Client: How does this 64-residue minibinder sit on its target, a bacterial protein of the gamma carbonic anhydrase family?

Target: MPVYSFENHTPKIDDSAYIAPTATIIGNVTMGKNSSVWFNCVLRGDCDAIIIGDNTNIQDLTMCHEDYERPLNIGNGVTIGHKCVIHGCDIEDECLIGMGSVVMNGARIGKGSIIAAGSVILENTIIPPFSLVAGVPGKIKRQFDESVLELIKLPADNYLQRAMDYCSDKFRAIN

Starting design: GSPSRQERLMRLVIRYFRKRGINLNAELIIELALFADDNFGDDIDSSDEEIFSAMVSFVESRLR

This is the structural model for those sequences.
Amino acid sequence: MPVYSFENHTPKIDDSAYIAPTATIIGNVTMGKNSSVWFNCVLRGDCDAIIIGDNTNIQDLTMCHEDYERPLNIGNGVTIGHKCVIHGCDIEDECLIGMGSVVMNGARIGKGSIIAAGSVILENTIIPPFSLVAGVPGKIKRQFDESVLELIKLPADNYLQRAMDYCSDKFRAIN
Amino acid sequence: GSPSRQERLMRLVIRYFRKRGINLNAELIIELALFADDNFGDDIDSSDEEIFSAMVSFVESRLR
């Protein structure tokens, strides 16, 4: 219901995706298989594209936007924690973005990276794959090996199950 | 490459809680990664058992 076209762009949302009733999705937005966008999120694709990969969850109150020639690309199996600001950046597959983080235009978050809660990733910052990042401004604390992907997969899998629960009679409006 | 000691132990901690019916959320996984880095990042003296126990205790303290 809170899905809107803007100009010549209508959101392209896979049938398996979950969109919470209070999320707002506008314009040039693509959502992949088993993706989910939760309560009071805003995904606004009115300057360029927003592309959300498969199995990616975007948790409550997160704002996603972009600028002209600064599309927002979020890969597969990504978890975006509550109340993030994700703006005109590239988040590669299987990243875990801690709640309250800000990722600014032109930043690239490499595959398998974990961004600690409340971090600010400044414009055009390049984070290599498998990085642990924290702070304001965000700094690389260390590198993981590929086994970190097993840790990152857990919240993504949990949110897939939660989305199925919210598509069931476990979630019902009472008014 | 090969799993680092800390990544391996963190996975064991997550499995430990899953077997007990507790799925760690994204925030707790992030906090565990930070805890491990801050406390054991370059540690060569602690045993695997000591690090595992510290991680379990850390997670338990956060679940309250």

Consultant: The structures are computed, and every statement about binding is a prediction from a modeled interface score. The binder's first helix lies along the target's Phe144, Glu150, Leu151 and Leu154. Its second crosses the target's Leu96, Ile114, Ala116 and Leu132, reaching the positively charged Lys141 and Arg142.

Client: What happens with Gln6 to His, Glu27 to Asp and Leu34 to Met?

Consultant: The variant scores about level, so the starting design stays. Position 6 still grazes the target's Arg142, and position 27 still meets its Met99. Met34 keeps the target's Ala116 and Leu132, trading Lys141 for Ala134, while binder Asp37 loses its salt bridge to Lys141.

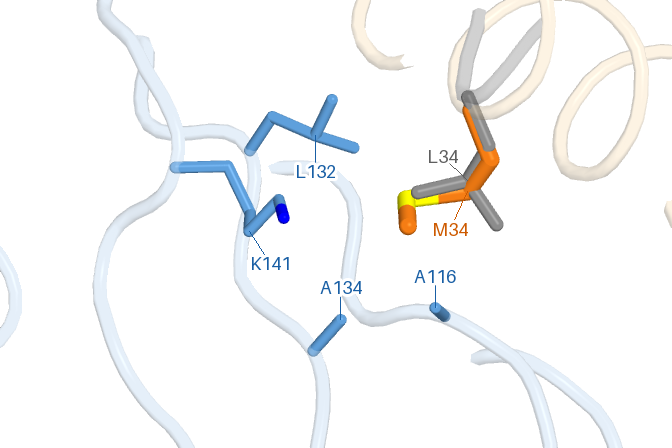
Leu34 to Met beside target Ala116, Leu132, Ala134 and Lys141, with the old side chain gray, the new orange and target residues blue. Here and below, any dashes link polar atoms that lie close in one sampled model; the discussion ignores those that don't recur across predictions.

Client: And Met10 to Pro?

Consultant: That is expected to reduce affinity and is dropped. Met10 rests against the target's Leu151, while the variant has no reliable placement. Proline lacks a backbone amide hydrogen and probably disturbs the first helix.

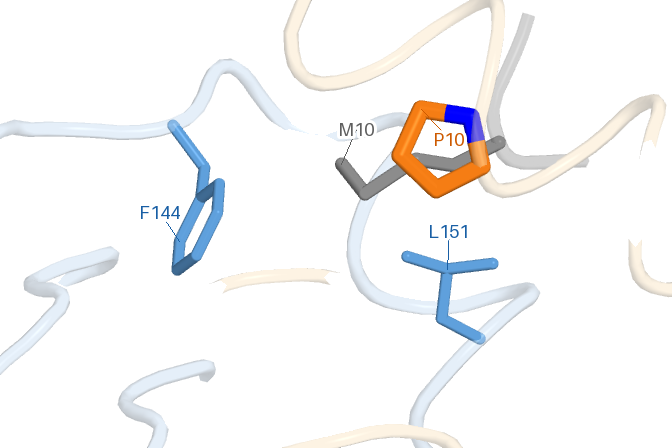
Met10 to Pro near target Phe144 and Leu151.

Client: What about Arg11 to Val?

Consultant: It scores far above the start and becomes the running best. Valine gives up arginine's salt bridge to the target's Glu150, but still packs against Glu150 and Leu151 and adds Ser147. A compact nonpolar group seems to suit this spot better than a long, charged one.

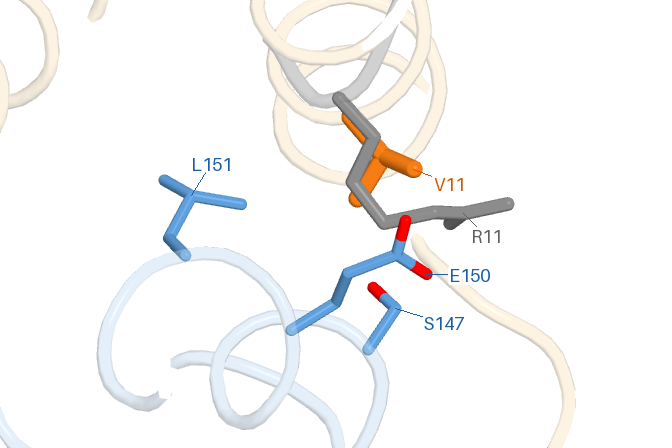
Arg11 to Val beside target Ser147, Glu150 and Leu151.

Client: How does Ile14 to Arg fare?

Consultant: It is computed to be strongly unfavorable, so Ile14 stays. Isoleucine contacts the target's Leu154, and with arginine the pose is uncertain. A bulky, charged group is probably hard to accommodate against that leucine.

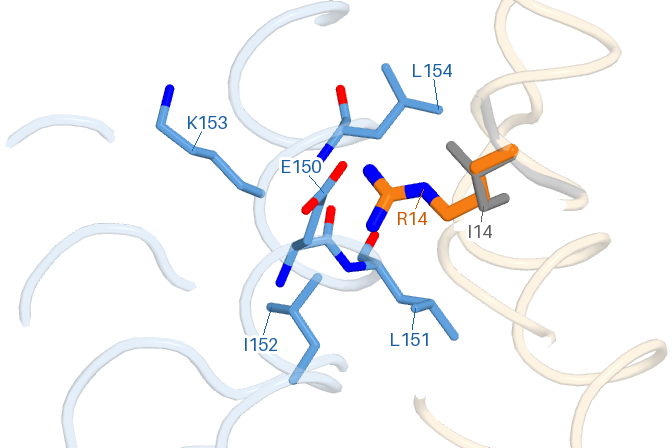
Ile14 to Arg, laid onto the earlier pose, near target Glu150, Leu151 and Leu154.

Client: Suppose we combine Arg15 to Lys, Arg18 to Thr and Ala26 to Val?

Consultant: The variant is far inferior by the score and is set aside. Arg15's salt bridge to the target's Glu150 dwindles to a faint touch, and position 18 loses its marginal contacts. Val26 adds the target's Thr79 and Leu96 to Pro155. The lost bridge may matter, but no substitution is isolated.

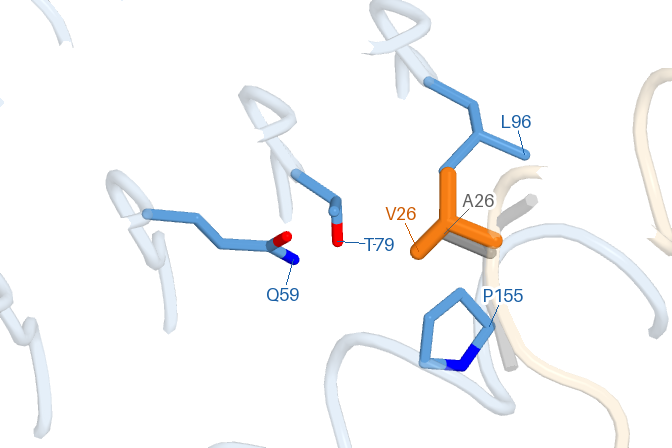
Ala26 to Val near target Thr79, Leu96 and Pro155.

Client: What does Gln6 to Leu do?

Consultant: It is expected to reduce affinity sharply and is not kept. Gln6 only brushes the target's Arg142, yet the variant has no dependable pose. So slight a contact doesn't explain the drop.

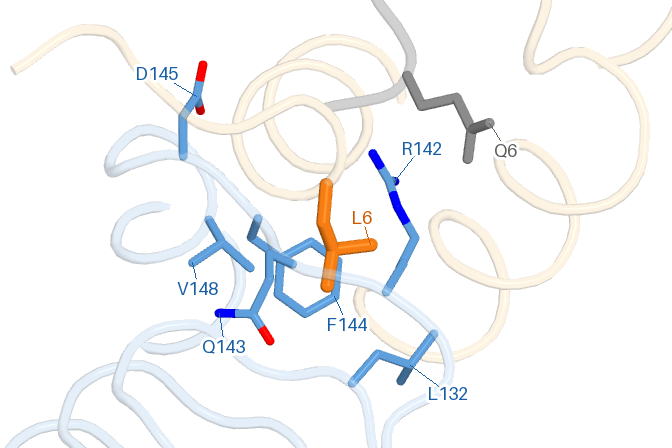
Gln6 to Leu, laid onto the earlier pose, near target Arg142, Phe144 and Asp145.

Client: And Leu34 to Lys?

Consultant: It scores far below the running best, which stands. Leu34 nestles against the target's Ala116, Leu132 and Lys141, whereas the variant cannot be placed reliably. Lysine would bring a positive charge to a largely nonpolar patch beside another lysine, a likely mismatch.

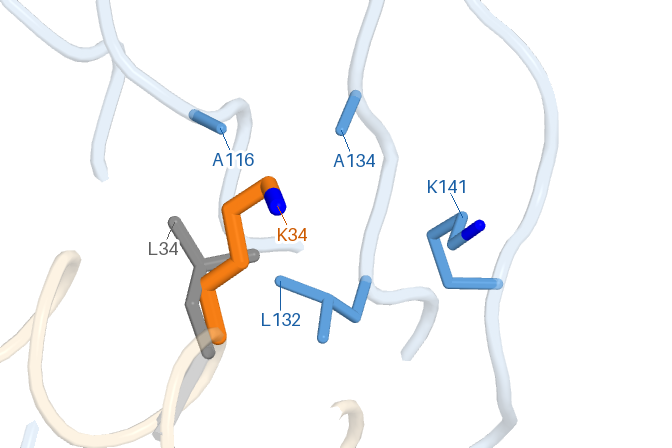
Leu34 to Lys beside target Ala116, Leu132 and Lys141.

Client: How about Ser4 to Asn, Ile14 to Ala and Ile29 to Tyr?

Consultant: Together they are computed to be very unfavorable and are discarded. Ser4 skims the target's Asp145, Ile14 meets Leu154, and Ile29 fits against Leu151, Leu154 and Pro155. Tyrosine might crowd that patch, but without a trustworthy pose the cause stays open.

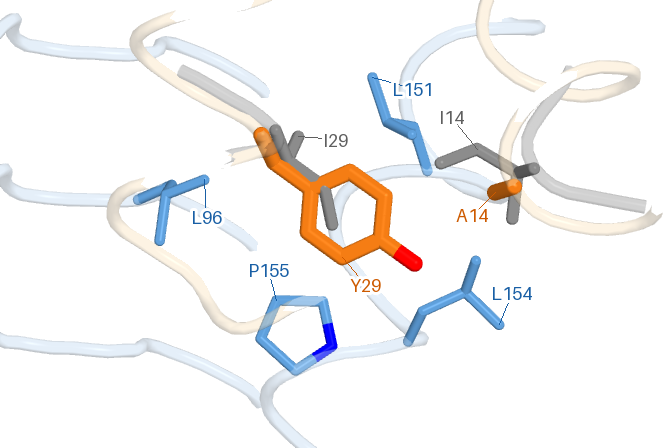
Ile29 to Tyr and Ile14 to Ala near target Leu96, Leu151, Leu154 and Pro155.

Client: What of Arg8 to Phe, Ile30 to Tyr and Leu34 to Trp?

Consultant: This variant falls far below the running best and is left behind. Arg8 hardly reaches the target's Ser147, but Ile30 covers its Leu96, Ile114 and Ala116, with Leu34 alongside. No clear pose emerges. Large rings may overfill that surface, though their separate effects are unknown.

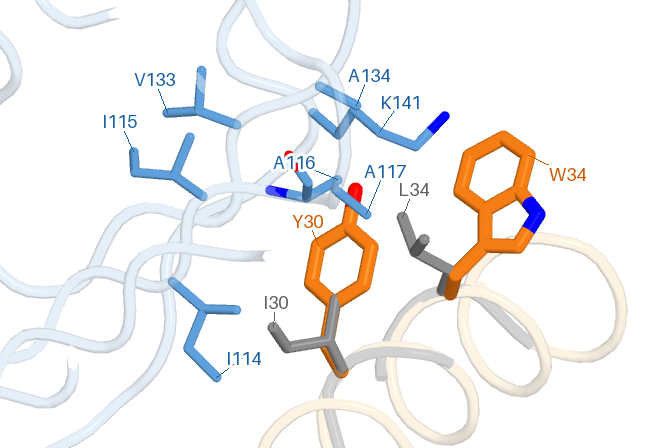
Ile30 to Tyr and Leu34 to Trp, laid onto the earlier pose, near target Ile114, Ala116 and Lys141.

Client: And Glu7 to Tyr, Ala26 to Phe and Asp37 to Gln?

Consultant: The set is expected to reduce affinity greatly and is not adopted. The binder shifts, and positions 7 and 37 lose their salt bridges to the target's Arg142 and Lys141, respectively. Tyr7 moves to the target's Glu150 and Leu151, Phe26 to Leu96 and Ile114, and Gln37 hydrogen-bonds to the backbone of Gln143 and Asp145. Binder Val11 and Ile14 lose packing, which the new contacts apparently cannot offset.

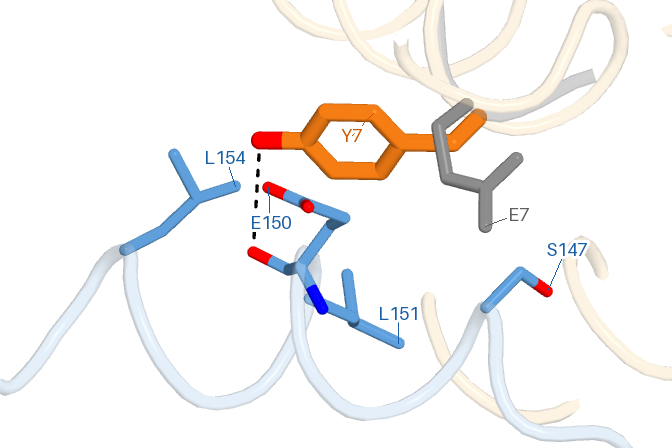
Glu7 to Tyr, with the old binder laid onto the new pose, near target Glu150 and Leu151.

Client: What follows from Ile29 to Val?

Consultant: The score is essentially unchanged, so Ile29 remains. Valine keeps the target's Leu151 and exchanges Leu154 and Pro155 for Leu96. A smaller branched side chain seems tolerable here.

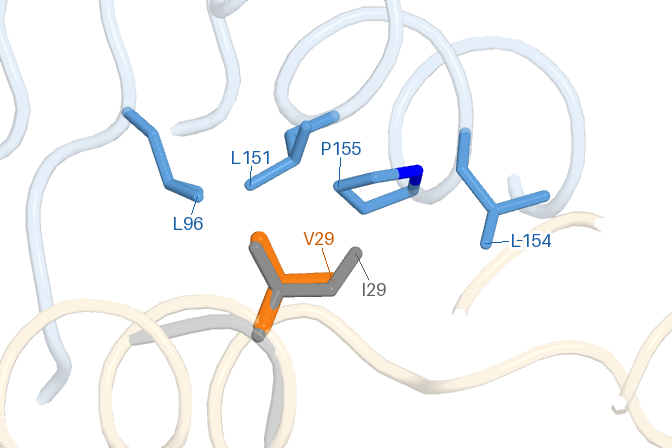
Ile29 to Val among target Leu96, Leu151, Leu154 and Pro155.

Client: How does Glu7 to His compare?

Consultant: It is inferior by the score and is dropped. Histidine retains the packing on the target's Phe144 and the hydrogen bond to Asp145's backbone, but forfeits the Arg142 salt bridge. Binder Met10 and Ala33 gain contact with Phe144, while Ile14 leaves Leu154. The missing negative charge is a plausible cause.

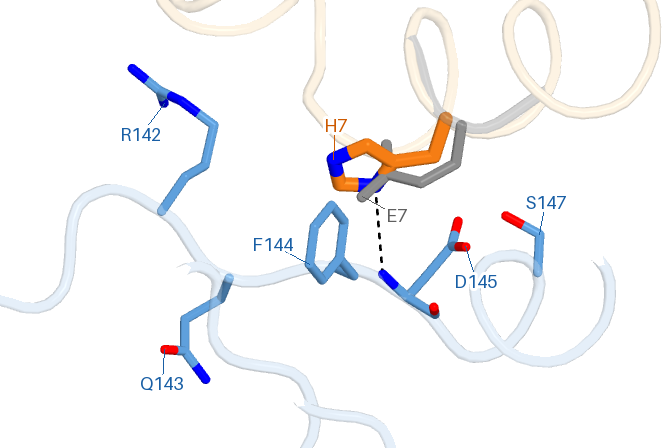
Glu7 to His beside target Arg142, Phe144 and Asp145.

Client: And Glu7 to Asp?

Consultant: This is expected to enhance affinity and becomes the running best. Aspartate preserves the target's Arg142 bridge, Phe144 contact and backbone hydrogen bond, and now packs against Asp145 despite their like charges. Binder Met10 and Ala33 reach Phe144, as they do with histidine, so the advantage probably comes from fitting more closely while keeping the charge.

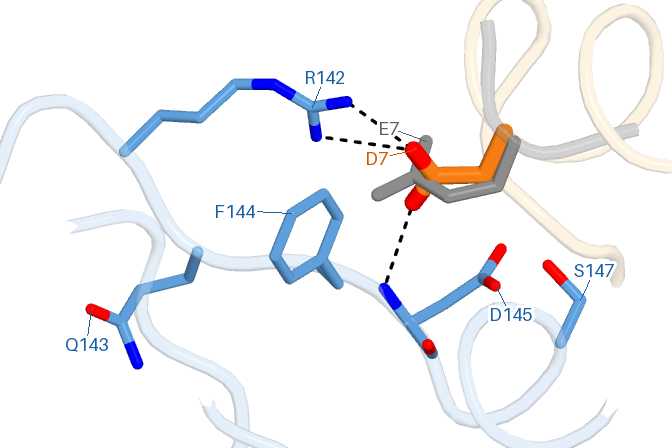
Glu7 to Asp beside target Arg142, Phe144 and Asp145.

Client: What about Gln6 to Ile, Ile14 to Ala and Ala26 to Gly?

Consultant: The variant is superior by the score, and all three carry forward. Position 6 loses the hydrogen bond it now makes to the target's Arg142. Ala14 only grazes the target's Leu151 and Leu154, Gly26 skims Leu96 and Pro155, and binder Ile29 gains Leu96. Smaller residues may let the helices settle, but none can be credited alone. Ala14 also appears in the discarded Tyr29 variant, so context seems to matter.

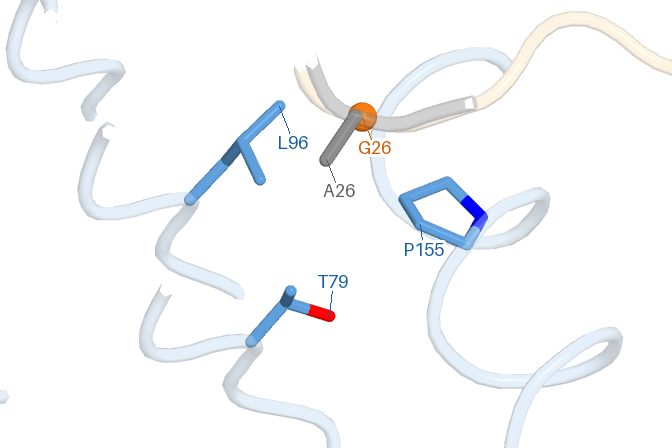
Ala26 to Gly near target Thr79, Leu96 and Pro155.

Client: What happens with Asp37 to Ala?

Consultant: It is computed to be highly unfavorable, so Asp37 stays. Aspartate contacts the target's Leu132 and bridges to both Lys141 and Arg142. Alanine cannot pair with those charges, which probably explains why the variant finds no convincing pose.

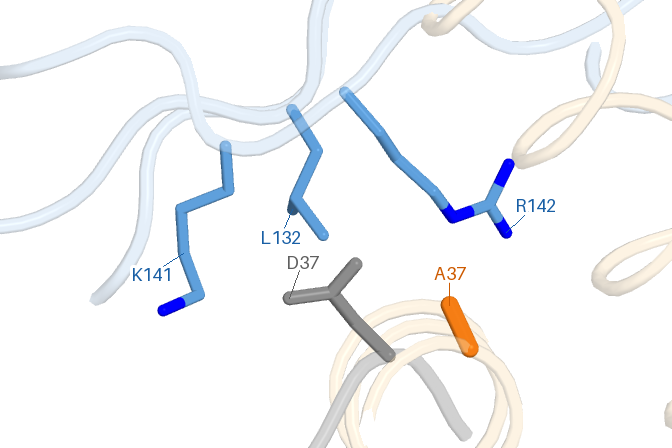
Asp37 to Ala, laid onto the earlier pose, near target Leu132, Lys141 and Arg142.

Client: And Ser47 to Thr?

Consultant: It scores about even and is not retained. Neither residue at this binder loop position makes lasting contact with the target.

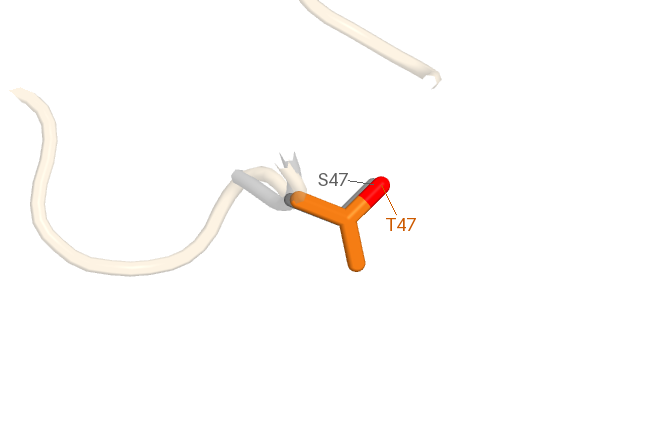
Ser47 to Thr, with no target residue close enough to draw.

Client: Which design is best overall?

Consultant: The one carrying Ile6, Asp7, Val11, Ala14 and Gly26. It scores far above the start, with a confidently predicted interface.

Final design: GSPSRIDRLMVLVARYFRKRGINLNGELIIELALFADDNFGDDIDSSDEEIFSAMVSFVESRLR

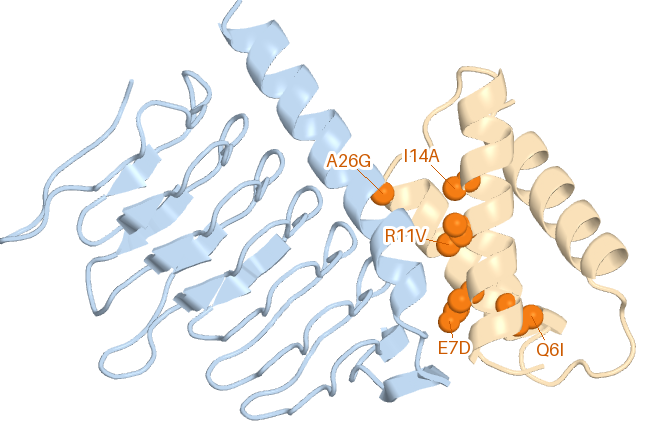
The final complex, target pale blue and binder pale orange, with side chains that differ from the start as orange spheres.

Client: So what does this target want from a binder?

Consultant: The predictions favor acidic side chains facing the target's Lys141 and Arg142, especially aspartate at binder positions 7 and 37, with Asp38 alongside. They favor compact valine at 11 against the target's Ser147, Glu150 and Leu151, while binder Arg15 pairs with Glu150. Binder Met10, Ile29, Ile30, Ala33 and Leu34 cover the nonpolar surface formed by the target's Leu96, Ile114, Ala116, Leu132, Phe144 and Leu151. Small residues at 14 and 26 are favored as a set with Ile6.

The predictions argue against proline at 10, leucine at 6, positive charge at 14 or 34, and removing the acid at 7 or 37. Large aromatics at 26, 29, 30 and 34 also look risky, though that evidence comes only from combined substitutions.